The binder covered a mixed surface on its target, a thioesterase domain-containing protein from Alphaproteobacteria: a helix bearing aromatic and charged side chains, the exposed edge of a β-sheet, and a hydrophobic patch bordered by basic residues.

Target sequence: MKLGEFTLPISISFGHCDPAAIVFYPNYFRWFDRCFHTFLAERAGGHKAICAQLGAKGIGLIDVKANFPSPAVEGDEMSLVLSIEKWSDKTLTLGYEGKVGDRVVVSGSEIRGLFIQKDGRMRAGEMAPLRALLDPLP

Starting minibinder, 69 residues long: GYPRIKPSNNDDDDDDDDDDENELEVEFEADGFFEEMQRLALRALDLAALSFPKPKSVTITIKPDLDDD

Predicted complex (target, then binder):
């Protein structure tokens, strides 16, 4: 079920770490979001352009979950892999795995919706047009 | 209405012998801009991370105020 895949390299610096000298774990969620937005830029012109094309206000986060199997530290180089896991009628499910060498330091998933404003109210848009931009079939 | 999304592991307290006891769940109902709610959720997570021991897992749920499901 791997529909698309993208890797973002992350160099972990002192400022990413907490007083216990490991990555301050809320930063992993910021890295997921950065990874997704970089993926959008690489595949389809970026979040702003995609939203303009689809008449959407955003491809927004509904749910995110992460597990932290092993700590990462200053000086580590993490490879953060985004995978498109599932297209539903109105949601996109993304998987994330961050590794330092062979060590998994974070794993998680996001569910995102396409948010369209109509008549002053927010509505969930259909994913098919977004899928056509991000994960076209041959 | 909209369906309520159940939290994935919300059935335990600290006295139970359960491998999910160290989970943090954050839930917002979004009645404003979705991007602002994401930023707010991450700010709340920052405060939790500074105030409490590191959990094994974290779940953040942002329930948008949409006209239909």
């Amino acid at each position: 079920m791997k529909l698309g895949e993208f890797t973002l390299p992350i160099s972990i610096s002192f400022g990413h770490c907490d007083p216990a000298a490991i990555v301050f774990y809320p930063n992993y969620f910021r890295w997921f979001d950065r990874c997704f937005h970089t993926f959008l830029a690489e595949r389809a012109g970026g979040h702003k352009a995609i939203c303009a094309q689809l008449g959407a206000k955003g491809i927004g986060l509904i749910d995110v979950k992460a597990n932290f199997p092993s700590p990462a530290v200053e000086g580590d180089e993490m490879s953060l892999v985004l995978s498109i896991e599932k297209w539903s009628d109105k949601t996109l499910t993304l998987g994330y795995e961050g590794k330092v060498g062979d060590r998994v330091v974070v794993s998680g998933s996001e569910i995102r919706g396409l948010f369209i404003q109509k008549d002053g109210r927010m509505r969930a848009g259909e994913m098919a047009p977004l899928r056509a931009l991000l994960d076209p079939l041959p | 209405g909209y369906p309520r999304i159940k939290p994935s592991n919300n059935d335990d307290d600290d006295d139970d012998d359960d491998d999910d006891e160290n989970e943090l769940e954050v839930e917002f109902e979004a009645d404003g801009f979705f991007e602002e709610m994401q930023r707010l959720a991450l700010r709340a997570l920052d405060l939790a991370a500074l105030s409490f021991p590191k959990p094994k897992s974290v779940t953040i749920t942002i329930k948008p105020d949409l006209d239909d499901d």

The binder's second helix lay across target Phe24, Tyr25, Pro26, Phe29 and Arg30, and its second strand paired with the target backbone from Ile62 to Ala66. Its tail reached target Arg121, Met122 and Arg123. All structures and outcomes here were computed, and none was tested by experiment. Each variant was compared with the parent sequence, meaning the best design up to that point.

The first variant changed binder Leu45 to Ala and Pro55 to Val. Leu45 had rested against target Tyr25, Pro26 and Phe29, while Pro55, in a loop, had touched Tyr25. The predicted effect was negative, and the parent sequence was kept. The variant could not be placed reliably on the target, so its contacts are unknown. A shorter helix side chain and a looser loop could both have weakened packing around the tyrosine.

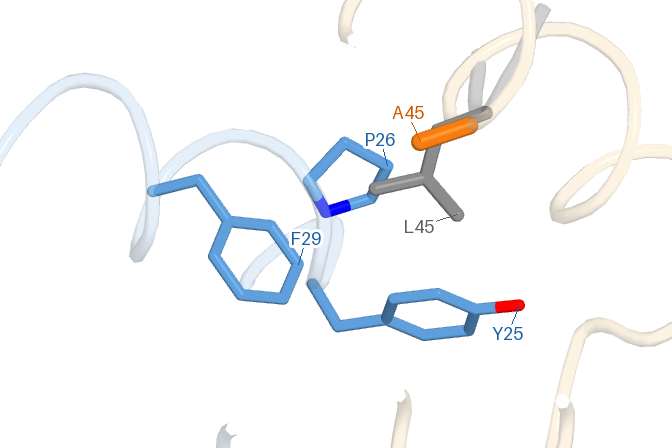
Binder Leu45 to Ala beside target Tyr25, Pro26 and Phe29, with the old side chain gray, the new one orange and target residues blue. In every panel, a dashed line is a polar contact in that particular model; the discussion ignores those that don't recur across predictions.

Next came Asn22 to Asp and Phe34 to Pro. Binder Asn22 had no stable contact, whereas Phe34, at the start of the second helix, lay on target Lys57, Gly58, Gly60 and Phe115. Predicted binding was greatly improved, and both mutations entered the parent sequence. Pro34 kept those contacts except Lys57. Binder Phe33 now reached target Lys57 and Met122, and binder Met37 met Phe115. Proline suits a helix's first turn, and its compact ring may have let its neighbors settle closer.

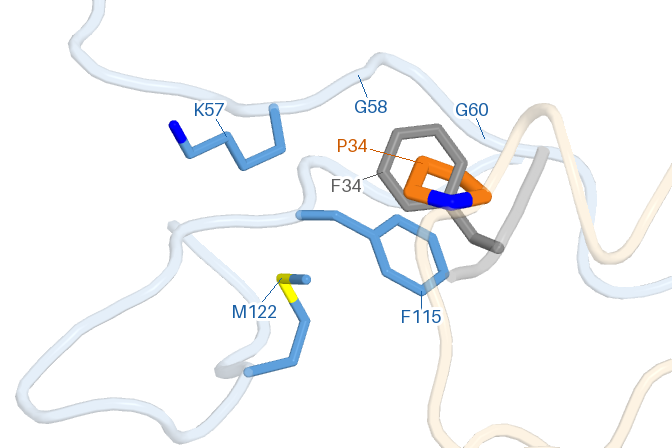
Binder Phe34 to Pro, with target Lys57, Gly58, Gly60, Phe115 and Met122.

Asp11 to Pro and Glu35 to Asp altered a binder loop and the second helix, at positions that made no steady contact with the target. The pair was predicted to be neutral and was not adopted. Neither new residue engaged the target, which probably explains the tolerance, although binder Thr59 lost its contact with target Lys65.

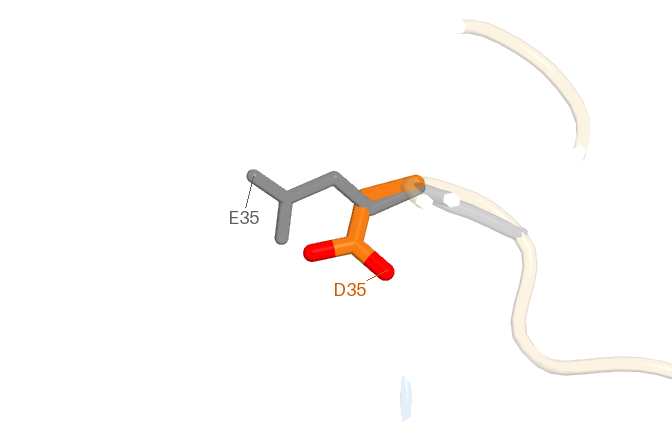
Binder Glu35 to Asp, with no target residue near enough to show.

Asp11 to Pro was then paired with Glu29 to Pro, in the binder's first strand. Neither original residue had a lasting partner on the target. The result was a predicted loss. The prolines made no contacts, but binder Pro34, Met37 and Ile62 lost packing against target Gly58, Phe115 and Ile62, respectively. Since Pro11 had been tolerated before, suspicion falls on Pro29: proline lacks the backbone hydrogen used in strand pairing and may have distorted the fold.

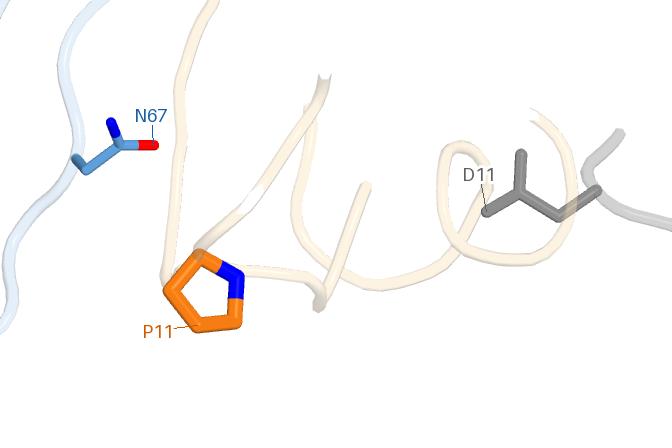
Binder Asp11 to Pro near target Asn67, with the old binder overlaid on the new pose.

Another variant returned binder Pro34 to Phe and changed Pro55 to Ala. Pro34 had covered target Gly58, Gly60 and Phe115, and Pro55 had leaned on Tyr25. This was predicted to be strongly deleterious. Ala55 still touched the tyrosine and Phe34 regained target Lys57, but the contacts acquired by binder Phe33 and Met37 vanished. That reversal suggests that a bulky residue at position 34 kept its neighbors off the target.

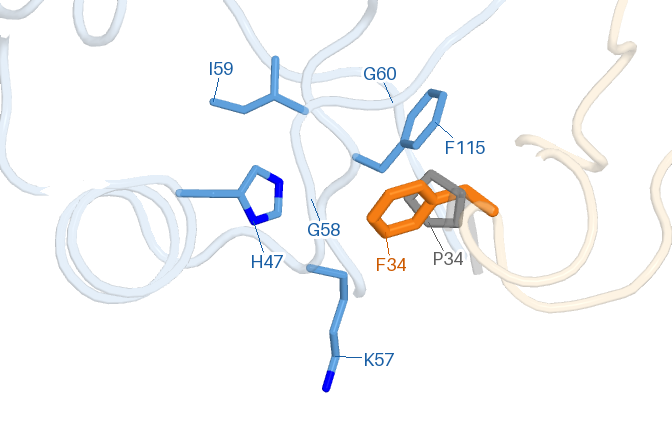
Binder Pro34 to Phe, with target residues including Lys57, Gly58, Gly60 and Phe115.

In the loop after the binder's second helix, Phe52 to Ile accompanied Lys54 to Gln. Phe52 had made a backbone hydrogen bond to target Tyr25, and Lys54 had grazed Ala20 and Tyr25. Predicted binding was essentially unchanged, so the parent sequence stood. Ile52 preserved the bond, plausibly because it needed no particular side chain there, and Gln54 settled against target Ile22 without evident benefit.

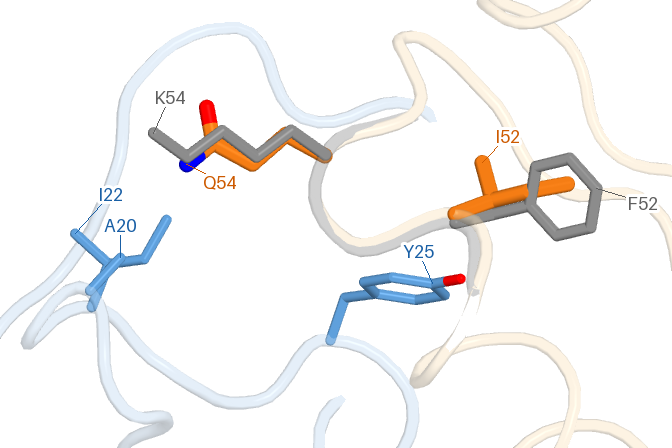
Binder Phe52 to Ile and Lys54 to Gln, near target Ala20, Ile22 and Tyr25.

Leu24 to Lys was tried with Asp46 to Glu. Binder Leu24, in the first strand, had contacted target Tyr25, while Asp46, on the second helix, had touched target Phe24 and formed a salt bridge with Arg30. A large predicted loss followed, and no dependable bound structure emerged. Placing a charge beside the tyrosine or lengthening the acid that met the arginine could each have been costly.

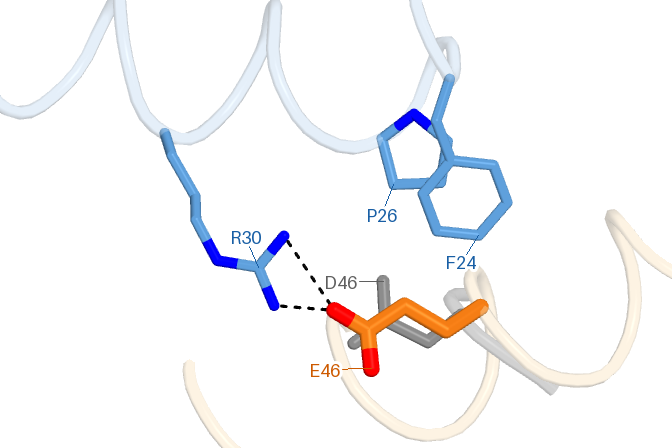
Binder Asp46 to Glu, with target Phe24, Pro26 and Arg30.

The next mutations were Leu42 to Glu and Phe52 to Lys. Binder Leu42 had sat midway along the second helix against target Phe29 and Arg30, and Phe52 had its backbone bond to Tyr25. The combination was predicted to be beneficial, and both mutations were carried forward. Glu42 formed a salt bridge with target Arg30, despite lying near the negative Asp33, while Lys52 had no stable contact. Binder Leu50 and Lys54 gained packing on target Phe24 and Tyr25, though binder Leu45 left Tyr25. Binder Gln38 left target Leu61 and traded its hydrogen bond to Asp33 for packing. The new charge pair is a likely contributor, but it was not tested alone.

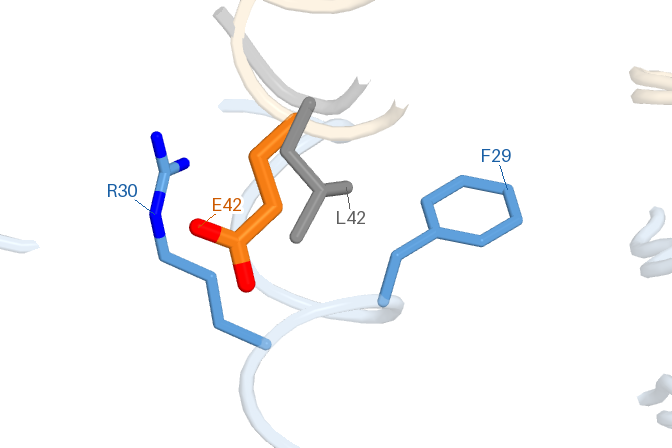
Binder Leu42 to Glu, facing target Phe29 and Arg30.

From this parent sequence, binder Pro7 to Leu changed a loop residue with no steady contact, and Glu42 to Leu replaced a partner of target Arg30. Predicted binding was sharply reduced. Leu7 stayed unengaged, and Leu42 lay against target Phe29. Binder Gln38 and Leu45 recovered their earlier contacts, but the salt bridge at position 42 was gone, as was one between binder Asp67 and target Arg123. The restored contacts apparently could not replace the charge pairs.

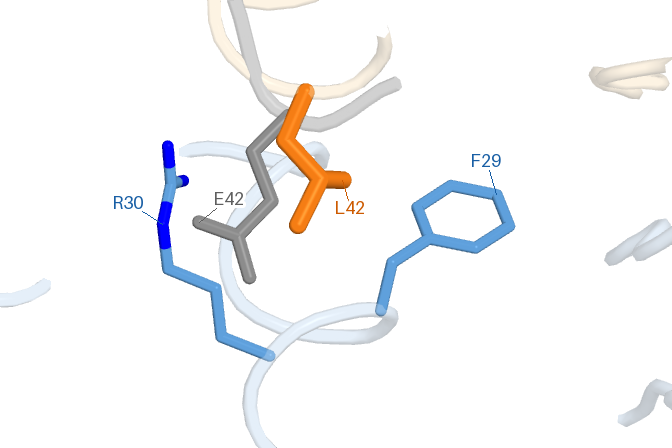
Binder Glu42 to Leu, beside target Phe29 and Arg30.

Asp18 to Glu, in the binder's first helix, came with Leu24 to Glu. Asp18 had no regular contact, and Leu24 only brushed target Tyr25. The predicted effect was strongly negative. The new residues touched as little as the old, yet binder Leu50 lost target Phe24, and binder Lys54 lost Tyr25 and Phe68. Leu24 may have supported this corner of the binder in a way that a charged residue could not.

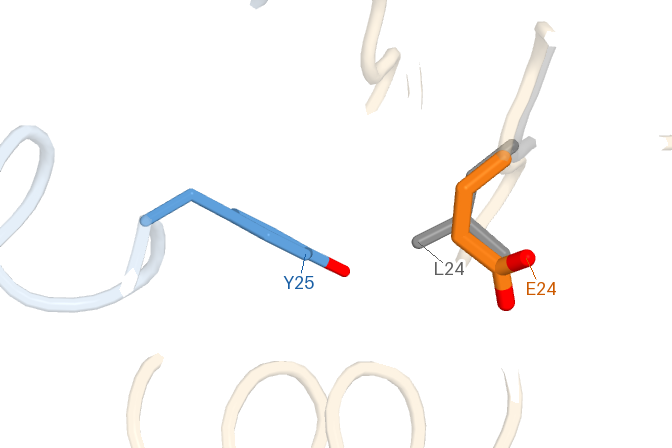
Binder Leu24 to Glu, next to target Tyr25.

A further variant combined Pro34 to Ser with Glu42 to Leu. In the parent sequence, binder Pro34 rested on target Lys57, Gly58, Gly60 and Phe115, and Glu42 paired with Arg30. These mutations were predicted to be very harmful. Ser34 held no steady contact, and binder Met37 slipped off target Phe115. Leu42 touched target Phe29 and Arg30 but offered no charge. Two anchors were probably weakened together, and small size alone seemed insufficient at position 34.

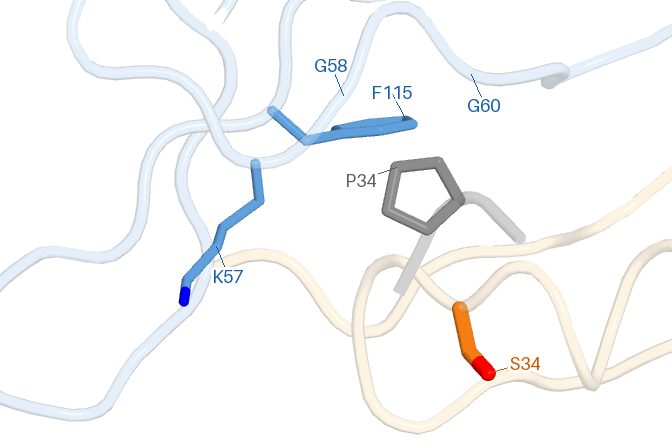
Binder Pro34 to Ser, with target Lys57, Gly58, Gly60 and Phe115.

Glu42 to Leu was also combined with Pro55 to Ala, replacing binder residues that had contacted target Arg30 and Tyr25, respectively. Predicted binding was reduced. Ala55 retained its contact, but Leu42 only skimmed target Phe29 and Arg30, and binder Lys54 lost Tyr25 and Phe68. Leucine at position 42 had now fared poorly with three different companion mutations, strengthening the inference that the salt bridge mattered.

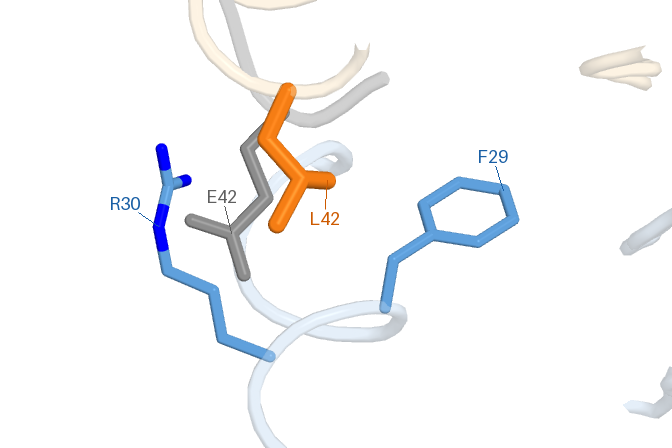
Target Phe29 and Arg30 around the binder mutation Glu42 to Leu.

Leu24 to Lys was next joined by Leu66 to Met. Binder Leu24 had lightly touched target Tyr25, and Leu66, in the tail, had nestled against Phe115, Met122 and Arg123. The predicted loss was large, and the binder's placement was too uncertain to read contacts from. Every variant with a charge at position 24 had done badly, which points toward that site without clearing the methionine.

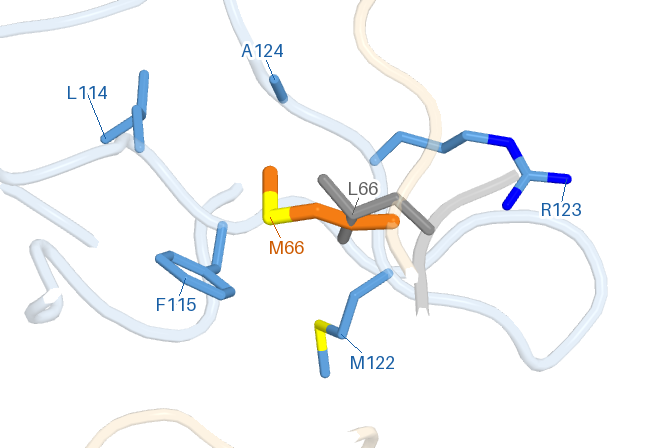
Binder Leu66 to Met, with target Leu114, Phe115, Met122, Arg123 and Ala124.

Phe33 to Ser and Leu66 to Trp changed two binder loop residues sharing one patch. Phe33 had contacted target Gln117 and Met122, and Leu66 had contacted Phe115, Met122 and Arg123. The variant was predicted to be deleterious. Trp66 additionally reached target Ile62 and Ala124, but Ser33 scarcely met Met122. Binder Asp67 lost its packing on target Arg121 and its backbone bond to Met122. Removing the phenyl ring, crowding the tail, or both may have outweighed the added contacts.

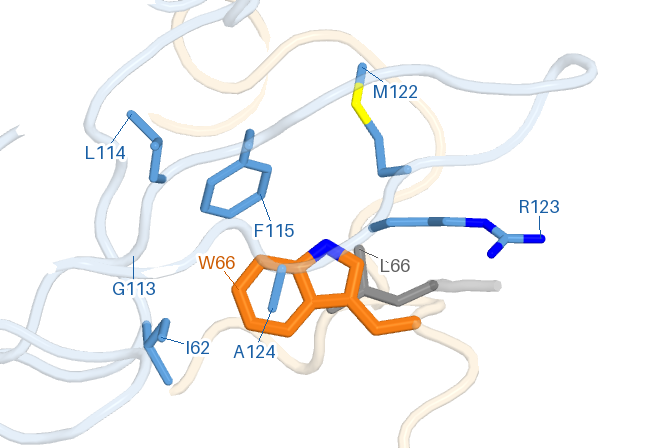
Binder Leu66 to Trp, among target residues including Ile62, Phe115, Met122, Arg123 and Ala124.

Phe33 to Glu was tested alongside Ser57 to Gln. Binder Phe33 had lain on target Gln117 and Met122, and Ser57, in the second strand, on Asn67. Their joint predicted effect was negative. Gln57 kept its contact, while Glu33 turned to form a salt bridge with target Lys57, and binder Pro34 lost target Gly60. The charge pair may have been a poor exchange for aromatic packing on methionine.

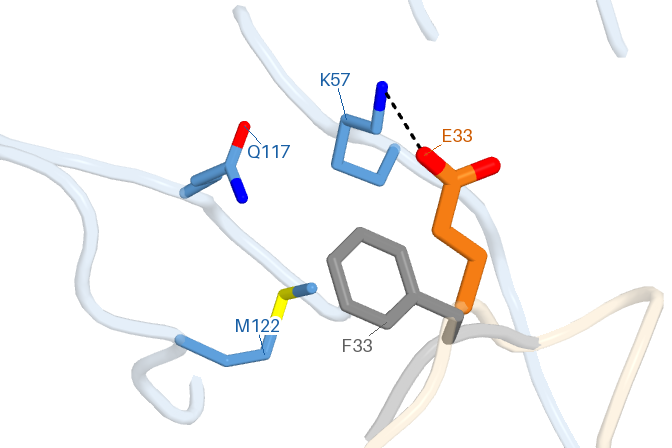
Binder Phe33 to Glu, with target Lys57, Gln117 and Met122.

Lys56 to Ala and Asp69 to Glu altered the loop before the binder's second strand and the tip of its tail. Lys56 had shared a backbone hydrogen bond with target Phe68, and Asp69 had just reached Arg123. The pair was predicted to be harmful. Ala56 kept the bond, and Glu69 had no stable contact. Binder Leu24 and Lys52 gained contacts with target Tyr25, while binder Leu50 lost target Phe24 and binder Lys54 lost Tyr25 and Phe68. The loop may have shifted, but these contacts give no clear explanation.

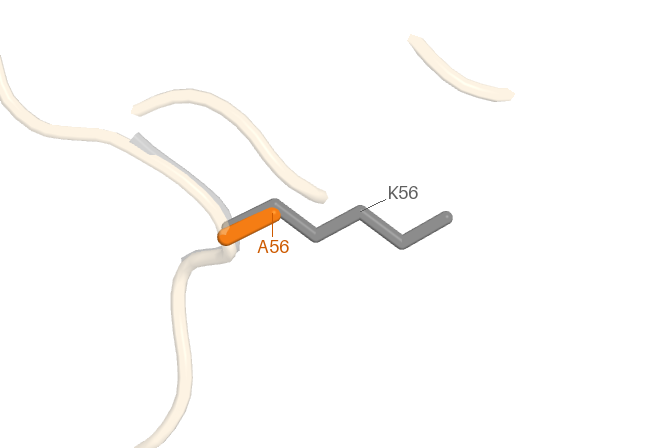
Binder Lys56 to Ala, with no target residue within drawing range.

The best design overall carried Asn22 to Asp, Phe34 to Pro, Leu42 to Glu and Phe52 to Lys. It showed a large predicted gain over the start, with a confidently modelled interface.

Final sequence: GYPRIKPSNNDDDDDDDDDDEDELEVEFEADGFPEEMQRLAERALDLAALSKPKPKSVTITIKPDLDDD

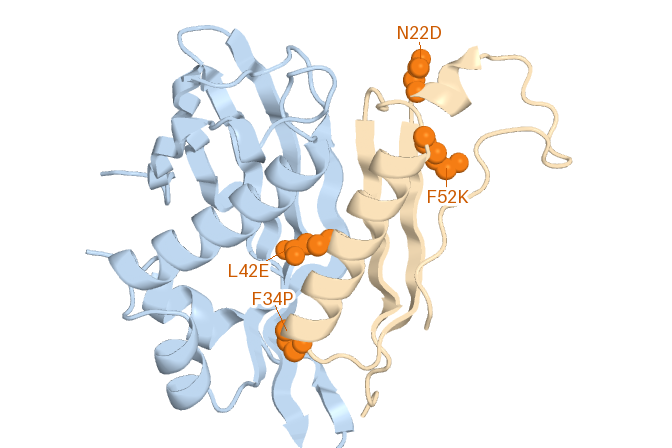
The final complex, with the target pale blue, the binder pale orange and the mutated side chains as orange spheres.

Against this target, the predictions favored a binder helix with distinct chemistry along its length, though paired mutations leave individual contributions uncertain. At its start, aromatic Phe33, compact Pro34 and hydrophobic Met37 covered the region around target Gly58, Gly60, Phe115 and Met122. In the middle, acidic Glu42 and Asp46 shared target Arg30. Nonpolar binder Leu45, Ala49 and Leu50, followed by Pro55 and Val58, covered the aromatic patch around target Tyr25. Backbone bonds from binder positions 56, 58, 60 and 62 extended the target's sheet, while Leu66 and Asp67 supplied hydrophobic packing on target Phe115 and Met122 and salt bridges to Arg121 and Arg123.

The predictions disfavored variants with a charge at binder position 24, proline in the first strand, polar residues at 33, phenylalanine or serine at 34, or leucine at 42. Shrinking Leu45, lengthening Asp46 and replacing Lys56 or Leu66 also warrant caution, since each appeared only in variants with a predicted loss.